Side-chain substitutions in a nanobody directed at UDP-N-acetylglucosamine pyrophosphorylase

The starting design is a 121-residue nanobody (VHH) that sets its CDR2 and CDR3 loops against a helix, a loop and neighboring strands of its target, UDP-N-acetylglucosamine pyrophosphorylase from Clostridia. All structures and outcomes here are computed predictions, untested by experiment.

Target sequence: MVHELTVYKLGKLLNELSSQYDVNLLVKRKLSGGFITITGEVNVDYIPTDKKTLKGNNIIGLKVKNNSGEIDLKITGIKDTLFKVEVAPTKFKEVSIGGLSIDKIQESKDECKVRVDEDLIFTVSAPSEVVEKLI

Starting design: EVKLVESGGGLVQPGGSLRLSCAASGRTFSIKAMGWYRQTPGKQRDLVAGININGGTRYGDSVKGRFTISRDNTKNTVYLQMNSLKPEDTAVYYCAASRGNNVRPSRVAYWGQGTQVTVSS

The two are predicted to dock like this:
Amino acid sequence: MVHELTVYKLGKLLNELSSQYDVNLLVKRKLSGGFITITGEVNVDYIPTDKKTLKGNNIIGLKVKNNSGEIDLKITGIKDTLFKVEVAPTKFKEVSIGGLSIDKIQESKDECKVRVDEDLIFTVSAPSEVVEKLI
Amino acid sequence: EVKLVESGGGLVQPGGSLRLSCAASGRTFSIKAMGWYRQTPGKQRDLVAGININGGTRYGDSVKGRFTISRDNTKNTVYLQMNSLKPEDTAVYYCAASRGNNVRPSRVAYWGQGTQVTVSS
């Protein structure tokens, strides 16, 4: 299901998810000739408060850690910015034993993906229905 | 490094209340989440509650609605208010701290020494 969230609601969601589950990020950004891919474990540093009068309080601060180090990532919104957020079960391909390859798609019971707009995908160590209830 | 010191454990009758405290000292700037586990003999430690620096919380199913975790930003201290205590809440309660946003077992970097809570007539 696709949701439209303000930066405030998105920040709250990511903070709640990171408080309860393991959250990992995949960013794929298209460049001429290929992609830049950033992956890693997500920790939420700060989120916007729900104070309606604070101009400029519109940034979600994330730290993303992997084997290469740790980077700061910021998600920014302004007054009318809506983020498209889609929650779906993580899918995997089941391969038969004995030399027969069968491409049977299965849905994880323990993990889902949260896509934010086009190029931010979070994996969350929870079922998709659990995450949907937090939105 | 970081030291965690629990207090507030003790003996209480069923239906009673206790408030546990955990004070963190040392290099606390890297701590992003703290929480409470409990353990009975012969079993693994179970998550009771956690709280992160942005206020995100988590509770174990058996304590949800009865226990409340809170944090005092000025003292590097977390509290566990335990209401409507039951005999099955009897355990050693451990403070836990994490450099990440949660206190899931794989994320705990520091443990306290534990404090006994006994709920009995």
């Amino acid at each position: 299901m696709v949701h439209e969230l303000t930066v405030y609601k998105l920040g709250k969601l990511l903070n709640e998810l990171s408080s309860q589950y393991d959250v990992n990020l995949l960013v794929k950004r298209k460049l001429s000739g290929g992609f830049i891919t950033i992956t890693g474990e997500v920790n939420v540093d700060y989120i916007p408060t729900d104070k309606k009068t604070l101009k400029g309080n519109n940034i979600i601060g994330l730290k993303v850690k992997n084997n290469s180090g740790e980077i700061d990532l910021k998600i920014t919104g302004i007054k009318d910015t809506l983020f498209k957020v889609e929650v779906a079960p993580t899918k995997f391909k089941e391969v038969s034993i004995g030399g027969l390859s069968i491409d049977k798609i299965q849905e994880s019971k323990d993990e889902c993906k949260v896509r934010v707009d086009e190029d931010l995908i979070f994996t969350v160590s929870a079922p998709s229905e659990v995450v949907e209830k937090l939105i | 490094e970081v030291k965690l010191v629990e207090s507030g454990g003790g003996l209480v009758q069923p239906g009673g209340s206790l408030r546990l405290s955990c004070a963190a000292s040392g290099r606390t700037f890297s701590i992003k989440a703290m929480g409470w586990y409990r353990q009975t003999p012969g079993k693994q430690r179970d998550l009771v509650a956690g709280i992160n620096i942005n206020g995100g919380t988590r509770y174990g199913d058996s304590v949800k609605g009865r226990f409340t975790i809170s944090r005092d930003n000025t003292k590097n201290t977390v509290y566990l208010q335990m209401n409507s205590l039951k005999p099955e809440d009897t355990a050693v309660y451990y403070c836990a701290a994490s450099r990440g946003n949660n206190v899931r077992p794989s994320r705990v970097a520091y443990w306290g020494q534990g404090t006994q809570v006994t709920v009995s007539s």

Numbering is sequential along each chain and follows no antibody scheme. In the binder's CDR2, N52 and N54 hydrogen-bond to target N15, N54 also bonds to the backbone of target V44 and D45, and R58 rests on target Q20. In CDR3, N101 lies among target S18, N43 and V44, while N102 bonds to the backbone of target S18 and Y21. Salt bridges join binder R104 to target D22, binder R107 to target D22 and E41, and binder K32, in CDR1, to target D45.

Each step alters the binder and is compared with the running best, initially this design.

Step 1. Carrying K32H and R107A, the binder is predicted to bind less well than the starting design. Both substitutions remove basic side chains that pair with target acids, D45 for the lysine and D22 and E41 for the arginine. Lost charge pairing is a plausible cause, but the variant cannot be placed reliably and neither substitution is isolated.

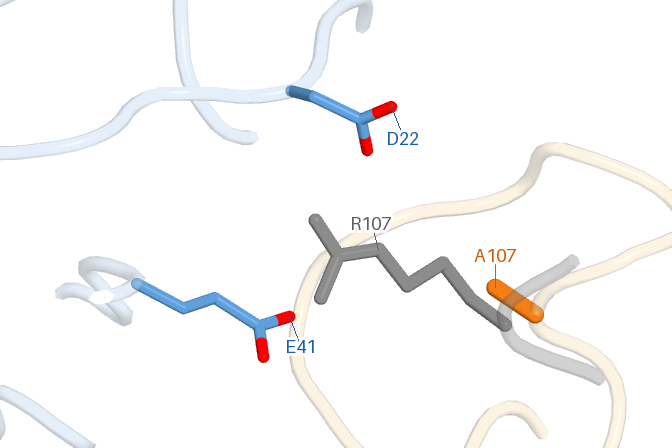
R107A near target D22 and E41, with the variant laid onto the earlier design's pose, the old side chain in gray, the new in orange and target residues in blue. Only one of the repeated predictions is pictured each time, with dashes for its possible hydrogen bonds; the text counts only contacts that most of the models share.

Step 2. Relative to the running best, G56Q is predicted to disfavor complex formation. This CDR2 glycine only grazes N15 and S19 of the target helix. There may be little room for a side chain, although the glutamine variant's position is too uncertain to show this.

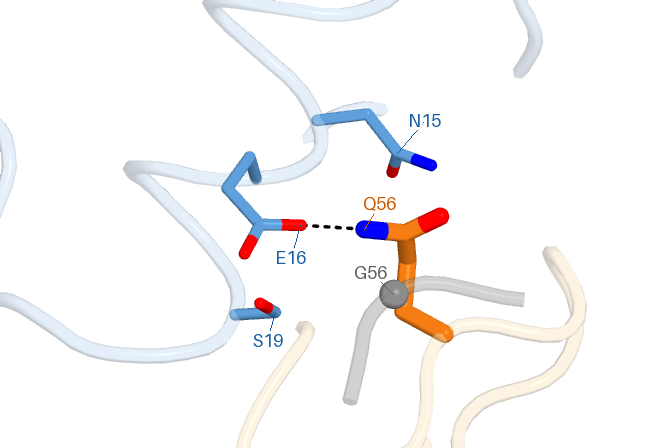
G56Q beside target N15, E16 and S19.

Step 3. Against the target, N54Y makes for a worse binder in the prediction. The asparagine lies on target N15 and bonds to the backbone of V44 and D45, spanning helix and strand. A bulky ring probably cannot reproduce that short polar link, but no dependable pose emerges.

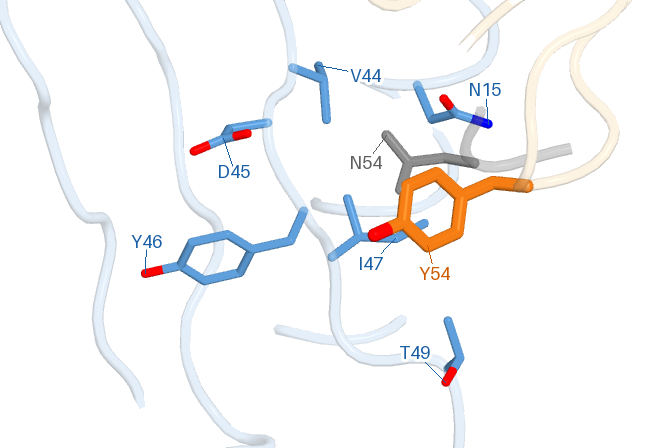
N54Y with target N15, V44, D45, Y46 and I47.

Step 4. R58N probably gives a better binder, as modelled, and is carried forward. The arginine rests on target Q20 and bonds to its backbone, whereas the shorter asparagine keeps only the packing. The contacts do not explain the gain.

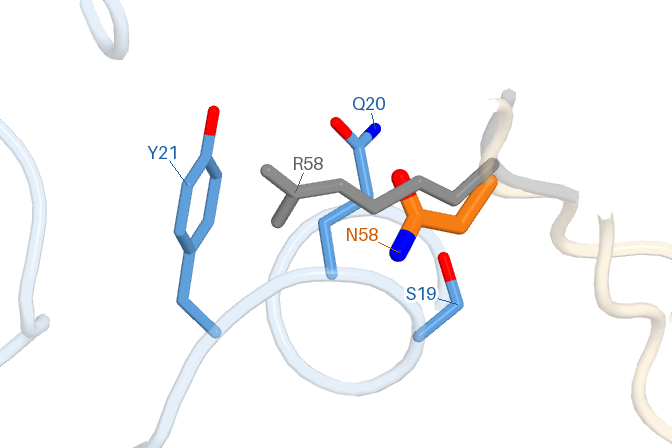
R58N beside target S19, Q20 and Y21.

Step 5. If K32S and N101T are introduced, binding is expected to weaken greatly. Serine cannot form the lysine's salt bridge to target D45. Threonine, branched close to the main chain, seems ill suited to replace an asparagine that bonds to target S18, N43 and the V44 backbone. The new arrangement is unresolved, as is each substitution's share of the loss.

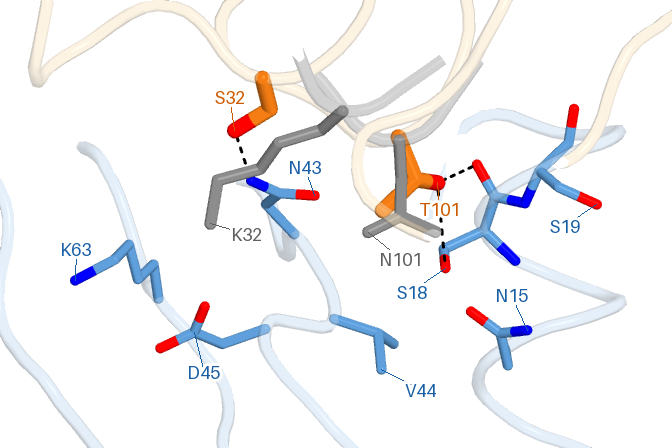
N101T and K32S with target S18, N43, V44 and D45.

Step 6. With G100R, predicted binding improves, and the variant becomes the running best. Where the CDR3 glycine merely brushes target N43, arginine lies against target E41, pairs with its charge and bonds to the backbone of V23 and V42. Its long reach and hydrogen-bond donors appear to suit these strands. Elsewhere, the backbone of binder R99 gains a bond to target N43, and binder N102 gains one to target D22. The improvement comes despite lost salt bridges from binder K32 and R104 and a lost bond from binder N54 to target N15.

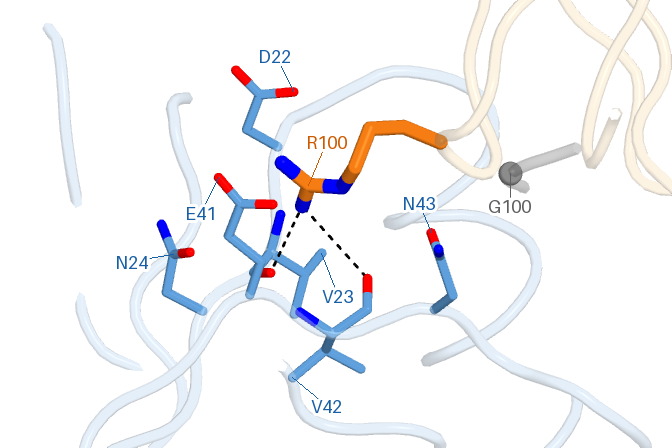
G100R among target D22, V23, E41, V42 and N43.

Step 7. Carrying N102I, the binder is severely impaired in predicted binding. The asparagine sits on target S19 and bonds to D22 and the Y21 backbone. Isoleucine's hydrocarbon side chain can make no such bonds, a likely reason for the loss, though the variant has no trustworthy placement.

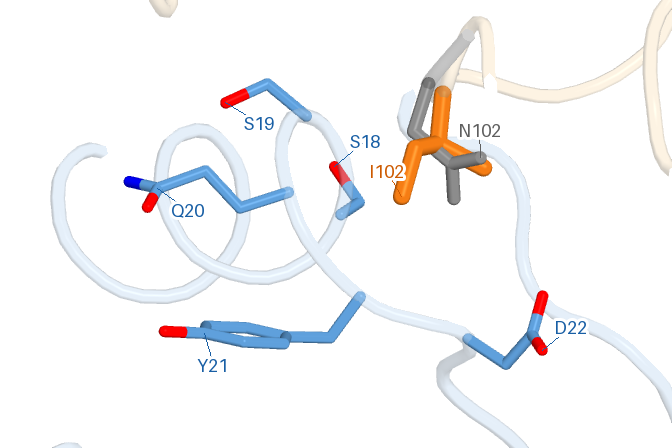
N102I beside target S18, S19, Y21 and D22.

Step 8. Relative to the running best, R99E with R107N is predicted to favor complex formation, and both are kept. Binder position 99 still bonds to target N43 through its own backbone, while position 107 trades a salt bridge with target D22 for a hydrogen bond. Binder R100 and R104 each gain a salt bridge to that aspartate. Thinning an arginine-rich loop may let the remaining arginines settle there, but neither substitution can be credited alone.

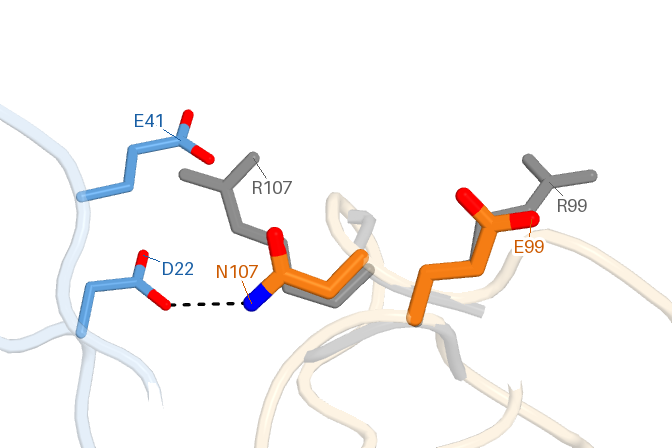
R107N and R99E with target D22 and E41.

Step 9. G56Y makes for a far worse binder in the model. Unlike glycine, tyrosine lies across target E16, S19 and Q20 and bonds to Q20. However, binder N58 loses its packing on target Q20, binder N101 its packing on target V44, and binder N102 its bond to target D22. The ring seems to gain contact by displacing more useful interactions.

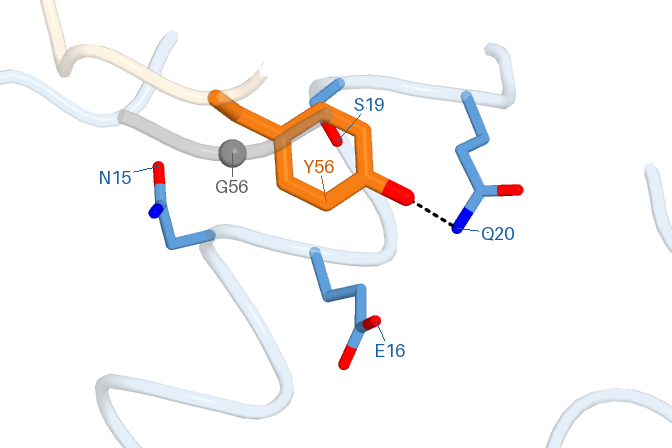
G56Y beside target N15, E16, S19 and Q20.

Step 10. N102H probably gives a much poorer binder, by the computed comparison. Histidine keeps the bonds to target D22 and the Y21 backbone and spreads over S19, Q20 and Y21. The bond to the target S18 backbone disappears, as does the salt bridge from binder R104 to target D22. Polarity alone appears insufficient, with the compact shape of the amide also mattering.

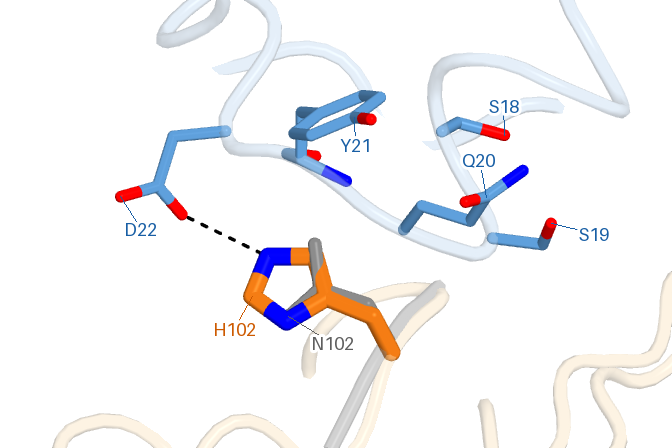
N102H along target S18 to D22.

Step 11. If N102S and R104Q are introduced, predicted binding falls sharply. Serine still touches target S19 but makes none of the asparagine's hydrogen bonds. Glutamine retains the arginine's contacts with target Q20 and Y21 without its salt bridge to D22. Binder R100 and N107 also lose their links to that aspartate, suggesting that the pair undoes a shared polar network.

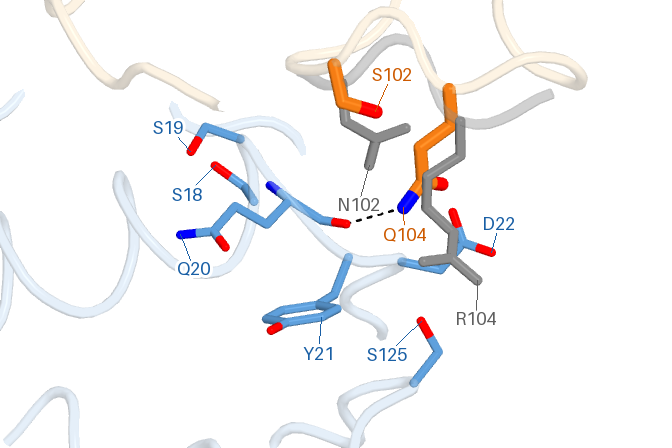
N102S and R104Q with target S18 to D22 and S125.

Step 12. With N54I and N101Y, modelled binding deteriorates markedly. Both asparagines bond to the backbone of target V44, and binder N101 also engages target S18 and N43. A nonpolar side chain and a large ring presumably fit this site badly, but the pose is indeterminate and their effects cannot be separated.

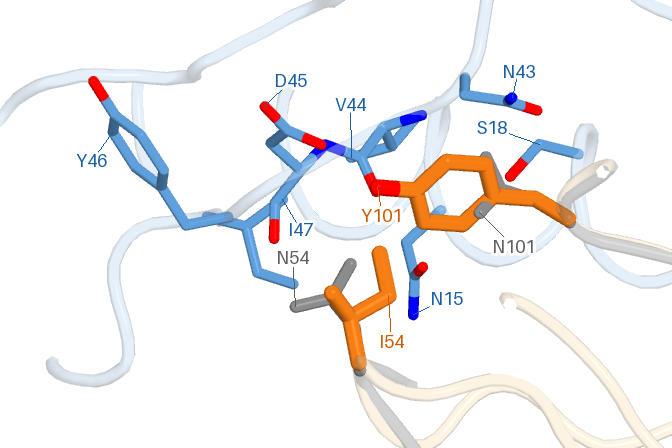
N101Y and N54I, laid onto the earlier design's pose, with target N15, S18, N43 and V44.

Step 13. Carrying R100N, the binder is predicted to bind far less well than the running best. Asparagine only skims target N43, giving up the arginine's contacts with target D22, V23, E41 and V42. Binder E99, N101 and N102 lose hydrogen bonds too. A short, neutral side chain apparently cannot anchor the loop, and the returning salt bridge from binder K32 to target D45 does not compensate.

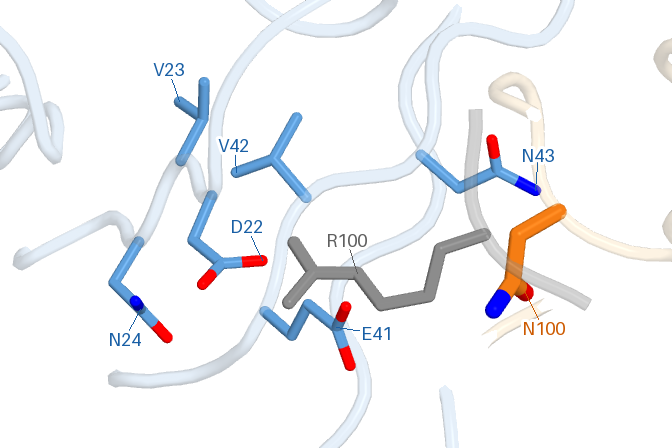
R100N among target D22, V23, E41, V42 and N43.

Step 14. T57Q with R100H seems, in the prediction, to strongly disfavor complex formation. Binder position 57 stays at the fringe of target S19 and Q20. Histidine touches and bonds to target E41, but lacks the arginine's salt bridge and bonds to the target backbone, and binder N102 and N107 lose their bonds to target D22. The contacts point toward position 100, though an effect of T57Q is not excluded.

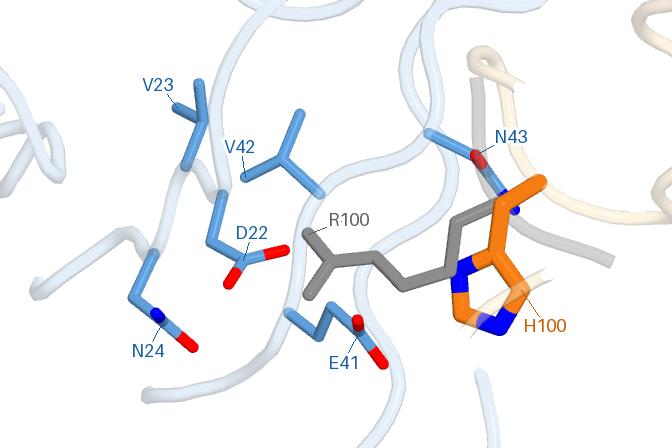
R100H among target D22, V23, E41 and V42.

Step 15. Against the target, N102G is computed to make a worse binder. The asparagine's hydrogen bonds give way to faint contact with target S18 and S19. Binder R100 also loses its hold on target D22 and V23, and binder N101 its bond to target S18. The penalty is smaller than with isoleucine or histidine, perhaps because a gap is easier to tolerate than an ill-fitting side chain.

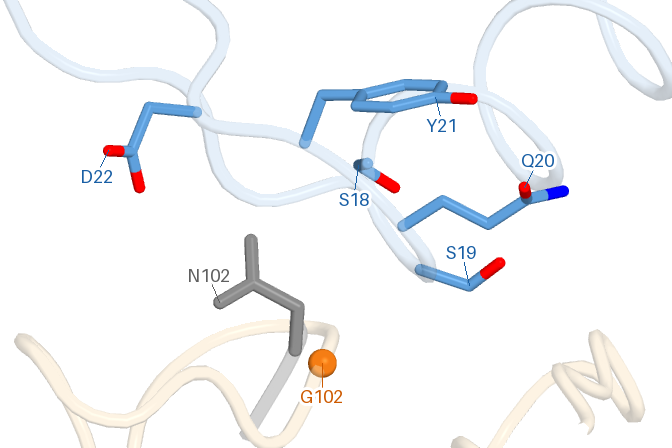
N102G beside target S18, S19, Y21 and D22.

Step 16. R100G, a return to the starting residue, probably gives a far weaker binder, as modelled. Glycine scarcely reaches target N43, and the links to target D22, V23, E41 and V42 vanish. As in step 13, binder K32 regains its salt bridge while binder E99 and N102 lose hydrogen bonds, supporting the inference that arginine organizes its neighbors.

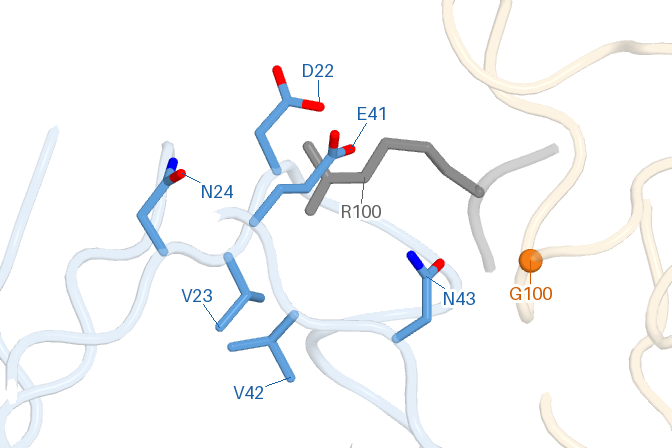
R100G among target D22, V23, E41, V42 and N43.

Step 17. If R104S is introduced, binding is expected to stay about the same, and the running best keeps its arginine. That residue bonds to the target Q20 backbone, leans on Y21 and pairs with D22, whereas serine makes only glancing contact with D22. The contacts do not explain why so little changes.

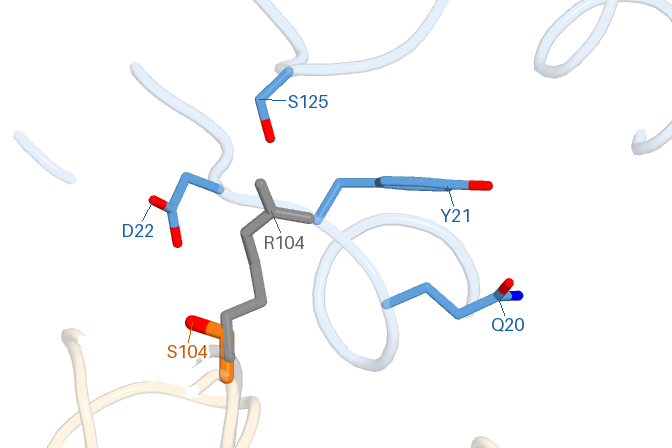
R104S near target Q20, Y21, D22 and S125.

Step 18. With G56R, predicted binding deteriorates severely. Arginine replaces the glycine's light touch with packing against target E16 and S19 and a salt bridge to E16. Meanwhile binder E99 loses its backbone bond to target N43, and binder N101 its packing on target V44. As with tyrosine, bulk against the helix appears to unseat CDR3, even when the charges match.

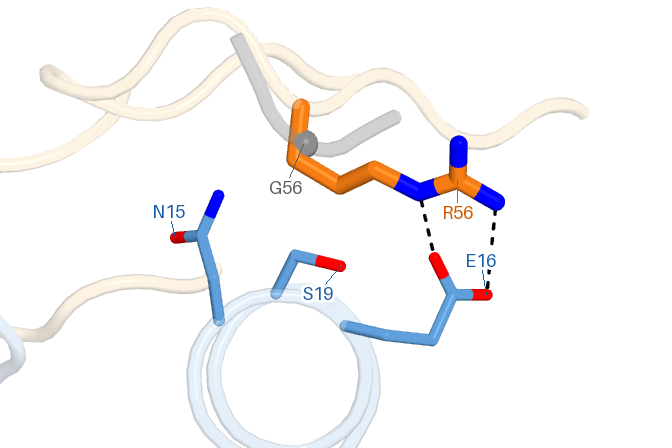
G56R beside target N15, E16 and S19.

The best design overall is that of step 8, carrying R58N, R99E, G100R and R107N. It is predicted to bind far better than the starting design, and its interface is modelled with moderate confidence.

Final design: EVKLVESGGGLVQPGGSLRLSCAASGRTFSIKAMGWYRQTPGKQRDLVAGININGGTNYGDSVKGRFTISRDNTKNTVYLQMNSLKPEDTAVYYCAASERNNVRPSNVAYWGQGTQVTVSS

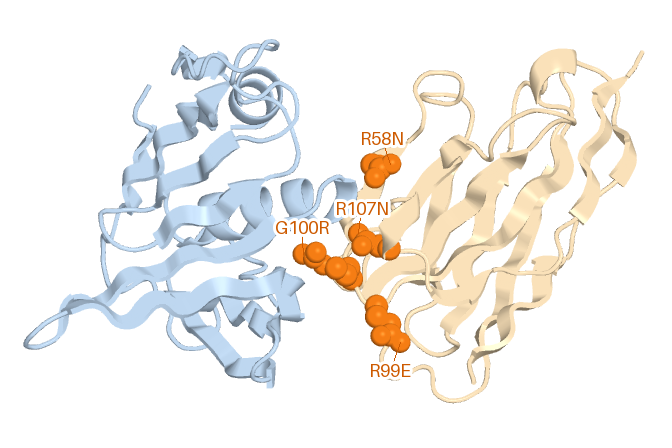
The whole final complex, with the target in pale blue, the binder in pale orange and side chains that differ from the start as orange spheres.

The predictions favor a binder whose CDR3 satisfies the target's exposed backbone and the acidic patch at D22 and E41. Binder position 100 calls for the reach and charge of arginine, and position 102 for the compact amide of asparagine. Asparagine is also preferred to tyrosine at 54 and appears worth keeping at 101, although that position changes only in paired substitutions. Asparagine outranks arginine at 58, and E99 and N107 are favored together, so positive charge seems useful only where it is well placed. Binder R104 can give way to serine, and the K32 salt bridge appears dispensable.

The changes to avoid are shortening binder R100, replacing the buried-looking amides of binder N54, N101 and N102 with rings or nonpolar groups, and adding bulk at binder G56, where every replacement tried ranks below glycine. On this target, the predictions favor an intact polar network over extra contacts gained at its expense.